The target was a bacterial DUF4258 domain-containing protein, possibly a single domain of it.

Target sequence: MRKYVLSSHAKTVITERSIKTEWLEQVFAKPDKLDADPDDPDLKHAFGRIAEHGNRVLRVVYNDSVRPIMIVTVYFDRGMRNKP

Starting nanobody binder, numbered sequentially along the chain: QVQLVESGGGLVQAGGSLRLSCAASGSISDYRSMGWYRQAPGKERELVAAIYSGGTTKYADSVKGRFTISRDNAKNTVYLQMNSLKPEDTAVYYCNFRPLIFTPDGIPTEDYWGKGTPVTVSS

In silico complex, binder last:
Amino acid sequence: MRKYVLSSHAKTVITERSIKTEWLEQVFAKPDKLDADPDDPDLKHAFGRIAEHGNRVLRVVYNDSVRPIMIVTVYFDRGMRNKP
Amino acid sequence: QVQLVESGGGLVQAGGSLRLSCAASGSISDYRSMGWYRQAPGKERELVAAIYSGGTTKYADSVKGRFTISRDNAKNTVYLQMNSLKPEDTAVYYCNFRPLIFTPDGIPTEDYWGKGTPVTVSS
């Protein structure tokens, strides 16, 4: 798994939303889907379902143009949950 | 809150150079991008140059090779070096700051804008 750091915002939201480190690392290491950010050429979006959390889709947004990679935000993606 | 203060605008003859500065102040941590937009009378505001958190830059086609965006992260300052200026570069130049902060649904929060600094390029 690639080395990463958390941005100040990511640290806050992980704590506030009780996101487990193992969920974050699962999706970051082996995403179900990986997209480029539409506006920021340095950002990527990794998606993964979390079986132990109602099979909800976790989205990990990270900056792939810095080393270590910086995770910028993490949240459960309502759009993926509600789509076929 | 972030406050943006532009400086370095003014009147210059065609072929000349100007360097714009934008200092960001307040509670600043990380950002998605900093950049410059411009608006000439009767026209829509357009992107001039942007620099993203990883250092990637983008330029409007009309300024490529003449303008250079750079930053000093220690000073939270972004610069626009404008060389070989043309009358068509005449506009109010606005600093833009996009914070690295998102809503619970992953939507980026609103941008911050400076008040603008006028640039006039005479023939």

All structures and outcomes below were computed, not measured, and real binding may differ from the predictions.

Round 1 combined S53R, G54L and K58L, and there was reason to expect weaker binding than with the starting design. In the binder's CDR2, S53 had hydrogen-bonded to target N63 and the G54 backbone to target D42, while K58 had no stable contact. The variant could not be placed reliably on the target. Larger side chains may have disrupted this polar patch, but no single mutation could be blamed.

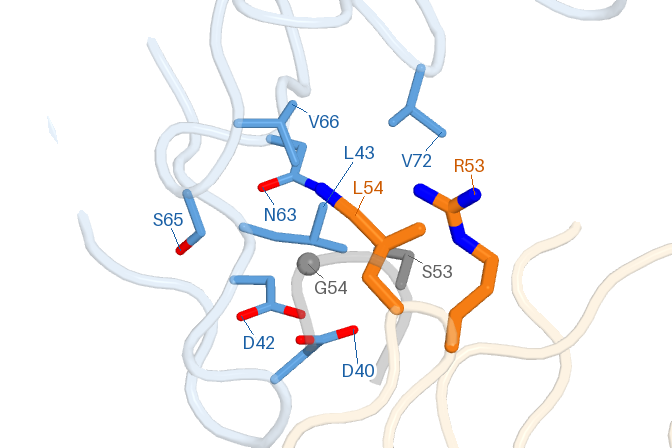
Binder G54L and S53R near target D40, D42 and N63, with old side chains gray, new ones orange and target residues blue. Dashes in these pictures mark polar contacts in a single prediction; the text counts only contacts that most of the models share.

Round 2 tested D105L, and the modeling suggested looser binding than with the current lead, still the starting design. D105, in CDR3, had formed a salt bridge with target R78. Leucine is similar in size but uncharged, so losing that attraction plausibly explained why no dependable pose emerged.

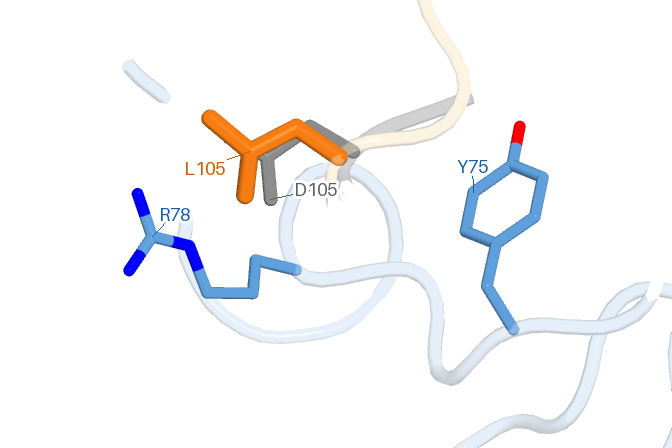
Binder D105L beside target Y75 and R78.

In round 3, the G54N variant was predicted to be a weaker binder than the current lead. Glycine had met target D42 through its backbone. Asparagine offered hydrogen-bonding groups of its own, yet the binder's position became uncertain, suggesting that polarity could not replace glycine's small size or flexibility.

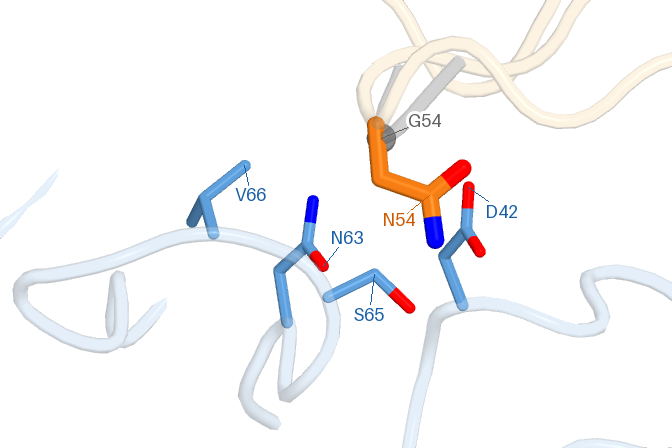
Binder G54N, laid onto the earlier design's pose, near target D42, N63 and S65.

Round 4 introduced G54R, which was expected to weaken binding relative to the current lead. Arginine could in principle pair with acidic target D42, but the backbone hydrogen bond gave way to an unresolved pose. Complementary charge apparently did not make up for losing glycine.

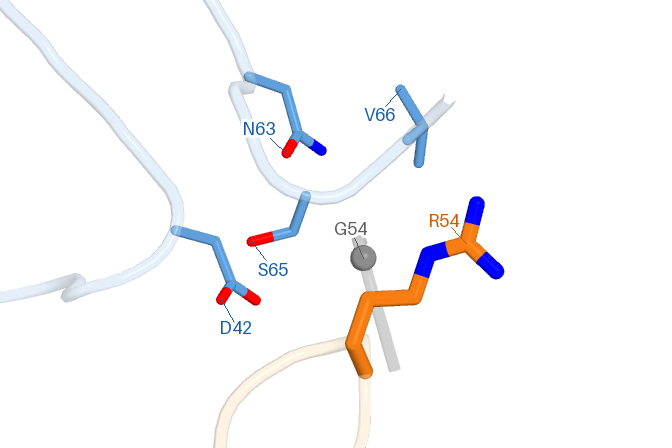
Binder G54R near target D42, N63 and S65.

For T56R in round 5, the modeling pointed to looser binding than with the current lead. This CDR2 threonine had rested against target P41 and hydrogen-bonded to target D42. With arginine, no convincing complex formed. A short, branched side chain with a hydroxyl probably suited both neighbors better than a long, flexible cation.

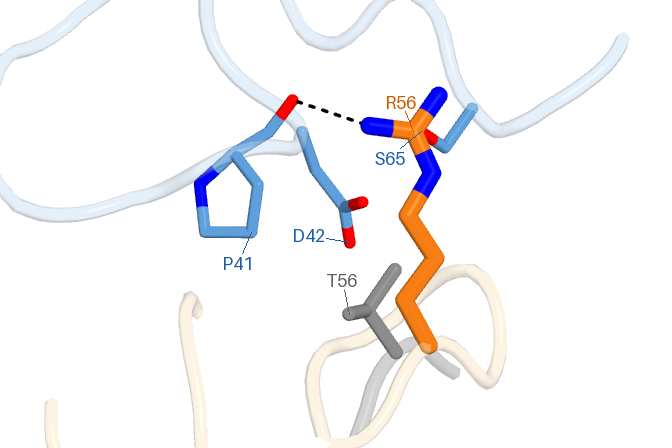
Binder T56R beside target P41, D42 and S65.

The G54H variant of round 6 was predicted to bind more weakly than the current lead. Like the earlier replacements, histidine left no trustworthy pose in which to trace the backbone bond to target D42. Since aliphatic, polar, charged and aromatic residues had fared alike, the position probably lacked room or needed a backbone conformation that favors glycine.

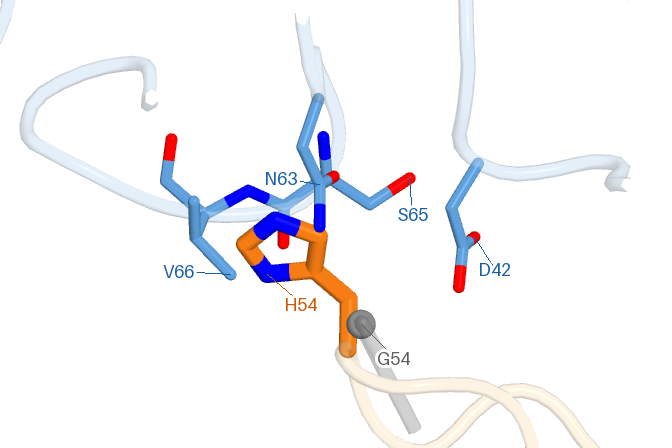
Binder G54H, laid onto the earlier design's pose, near target D42, N63 and S65.

Round 7 combined D30Q, Y52H and P104E, with reason to expect weaker binding than with the current lead. Binder Y52 had lain against target D40 and P41, whereas D30 only grazed target S7 and S8, and P104 only grazed target R17 and Y75. The variant found no reliable placement. Shrinking the aromatic surface at position 52 was a plausible cause, though it was not tested alone.

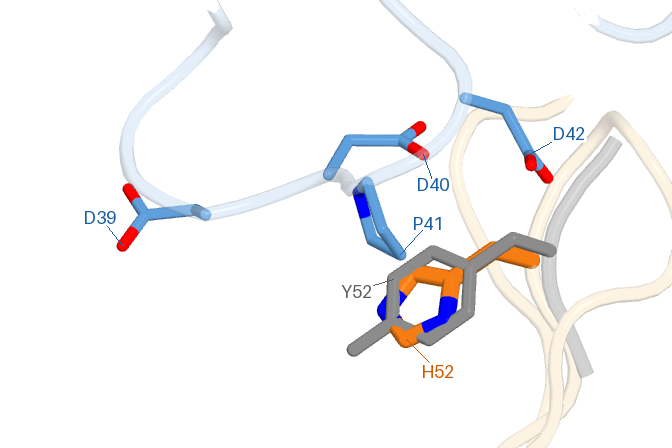
Binder Y52H near target D40, P41 and D42.

Round 8 brought together Y31H, P104D and T109N, and the modeled complex suggested tighter binding than with the current lead. In CDR1, Y31 had lacked a stable contact, but H31 hydrogen-bonded to target N63 and packed against both N63 and M70. In CDR3, D104 lay against target R17 and formed a salt bridge that proline could not. Position 109 made no persistent contact before or after. Either new interaction could have helped, and all three mutations were carried forward.

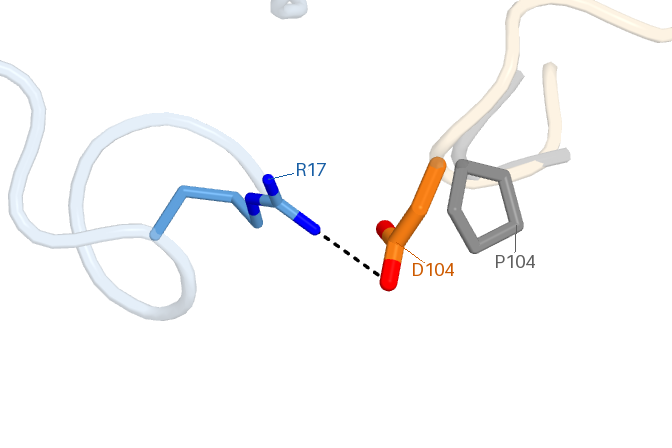
Binder P104D beside target R17.

In round 9, the variant with D30N, F102K and D105W was predicted to be weaker than the current lead. Binder F102 had packed against target V72 and T73 and made a backbone hydrogen bond to target H9, whereas lysine held no lasting contact. W105 lay against target R78 without the salt bridge, and N30 exchanged hydrogen bonds to target S8 for packing on H9. The pose shifted, with binder S53 gaining a backbone bond to target N63 and binder D104 losing its packing on target R17. The lost aromatic packing and charge pair probably outweighed the gains.

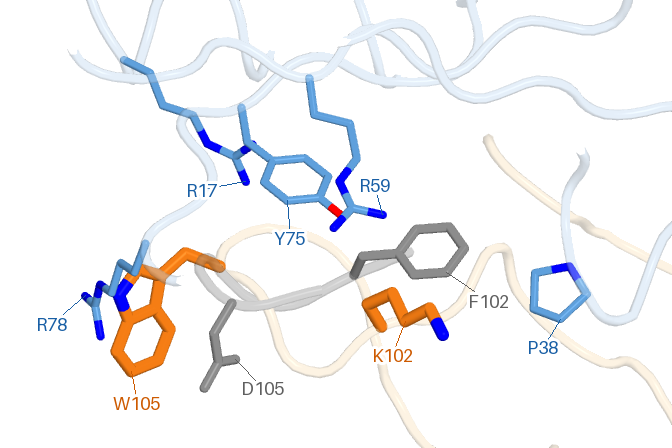
Binder F102K and D105W, with the old binder laid onto the new pose, near target R17, Y75 and R78.

Round 10 tested F102Q alone, and binding was expected to be weaker than with the current lead. Glutamine gave up the contacts with target H9, V72 and T73 and merely brushed target Y75. Binder S53 also lost its hydrogen bond to target N63, and binder D104 its packing on target R17. As with lysine, a flexible polar chain seemed a poor substitute for a hydrophobic ring on this strand.

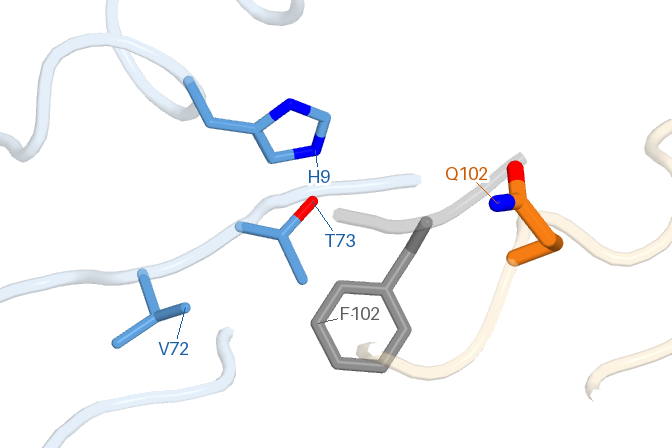
Binder F102Q near target H9, V72 and T73.

For S33G, Y52F and I101V in round 11, the modeled complex suggested looser binding than with the current lead. Binder F52 preserved the packing on target D40 and P41, so that contact did not require the hydroxyl. The shorter V101, however, only skimmed target H9, where isoleucine had packed. G33 lost serine's faint touch on target D40, and binder H31 left target M70. These small losses of packing may have added up.

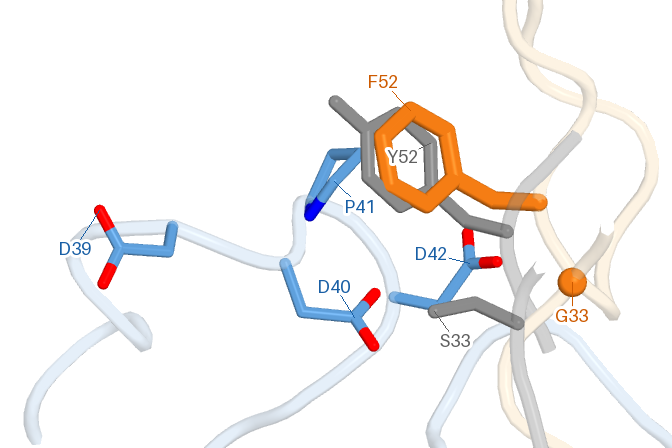
Binder Y52F and S33G near target D39, D40 and P41.

The E110V variant of round 12 was predicted to bind about as well as the current lead. Neither residue at this CDR3 position engaged the target consistently. Elsewhere, binder R32 gained a salt bridge to target D37 and packing on target D40. Meanwhile, binder H31 and D104 lost their packing on target M70 and R17, respectively, and binder F102 lost its backbone bond to target H9. The changes may have canceled out, and the mutation was not kept.

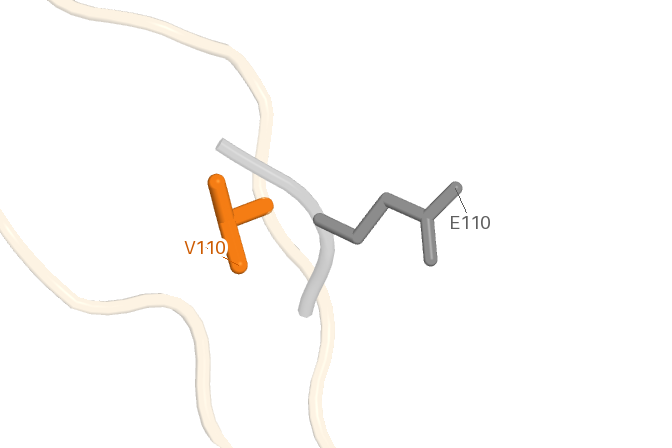
Binder E110V, with the old binder laid onto the new pose and no target residue close enough to draw.

Round 13 introduced R32Y, with reason to expect stronger binding than with the current lead. Neither arginine nor tyrosine held a stable target contact at this CDR1 position, and the only gain was packing of binder D30 on target S7. The contacts explained little, although tyrosine may have altered how the loop sat. R32Y was carried forward.

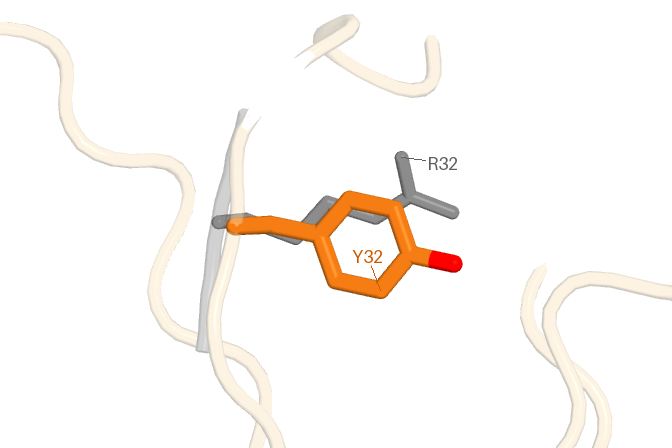
Binder R32Y, with no target residue close enough to draw.

With P108Y in round 14, the modeled complex suggested tighter binding than with the current lead. This CDR3 position had no sustained target contact either way. However, binder S53 gained backbone and side-chain hydrogen bonds to target D40, and binder F102 gained packing on target H9, while binder D30 lost its contacts with target S7 and S8. Replacing the rigid proline may have let the binder settle differently. P108Y was retained.

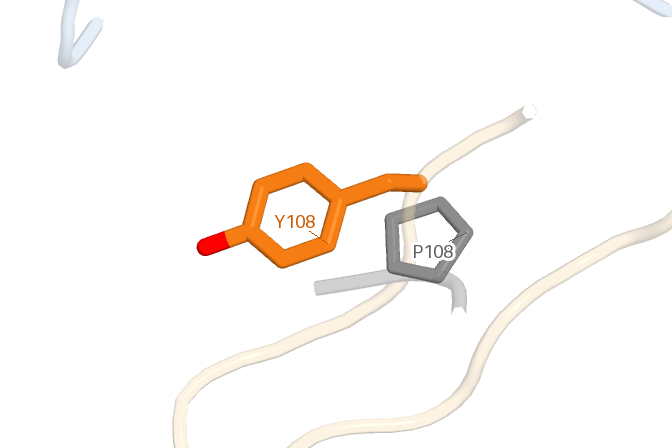
Binder P108Y, with no target residue close enough to draw.

In round 15, the variant with G55Y, T103D and D105M was predicted to be weaker than the current lead. Binder Y55 kept the backbone hydrogen bond to target D42, and D103, like threonine, only grazed target R17. M105 lost both the packing and the salt bridge with target R78, making just a glancing contact with target Y75. That loss was the likeliest cause, consistent with the leucine and tryptophan variants, although the other mutations could have contributed.

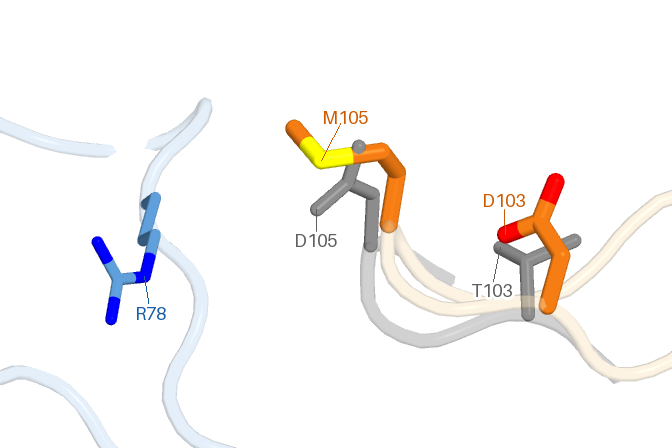
Binder D105M and T103D near target R78.

Round 16 tested S53R alone, and binding was expected to be much weaker than with the current lead. Binder S53 had hydrogen-bonded to target D40 and N63. Arginine packed against target D40 and L43 and formed a salt bridge with D40, but those hydrogen bonds disappeared. A compact hydroxyl apparently suited this site far better than a bulky charge partner, which may also help explain round 1.

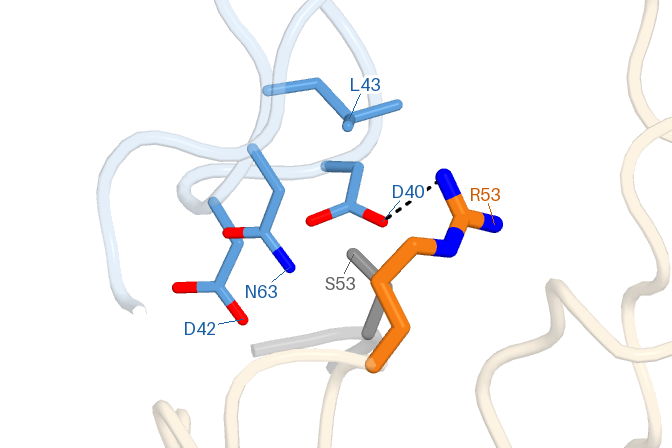
Binder S53R near target D40, L43 and N63.

The best design was the lead from round 14, carrying Y31H, R32Y, P104D, P108Y and T109N. It had a confidently modeled interface and was predicted to bind far better than the starting design.

Final sequence: QVQLVESGGGLVQAGGSLRLSCAASGSISDHYSMGWYRQAPGKERELVAAIYSGGTTKYADSVKGRFTISRDNAKNTVYLQMNSLKPEDTAVYYCNFRPLIFTDDGIYNEDYWGKGTPVTVSS

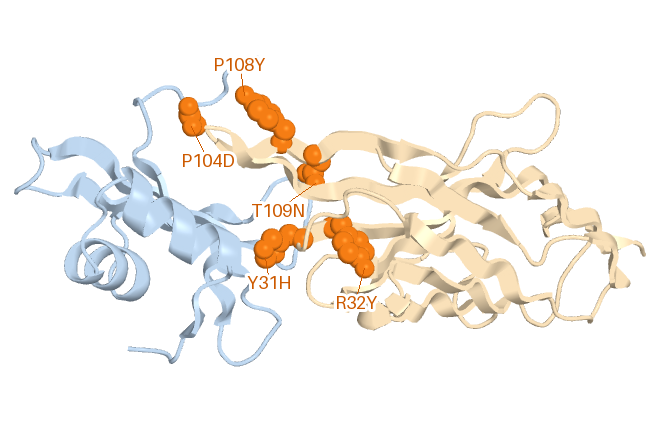
The whole final complex, with the target pale blue, the binder pale orange and side chains that differ from the start as orange spheres.

Against this target, the predictions favored a compact CDR2 along the target's D40–D42 loop. That meant an aromatic residue at binder position 52, preferably tyrosine, against D40 and P41, and serine at 53 bonding to D40 and N63. Glycine at 54 and threonine at 56 bonded to D42, as did the backbone at 55.

In CDR3, the predictions favored a hydrophobic ring at binder position 102 against target H9, V72 and T73, and aspartate at 105 paired with target R78. Binder I107 on target H45 and V61, and binder H31 on target V72, completed the final interface. The earlier salt bridge between binder D104 and target R17 was not among the final contacts, so its importance remained uncertain. Tyrosines at binder positions 32 and 108 were also favored, apparently through indirect effects.

The predictions argued against replacing binder G54, putting flexible polar chains at 102 or removing the charge at 105. They also disfavored arginine at 53, 54 or 56, even though the facing target loop is acidic.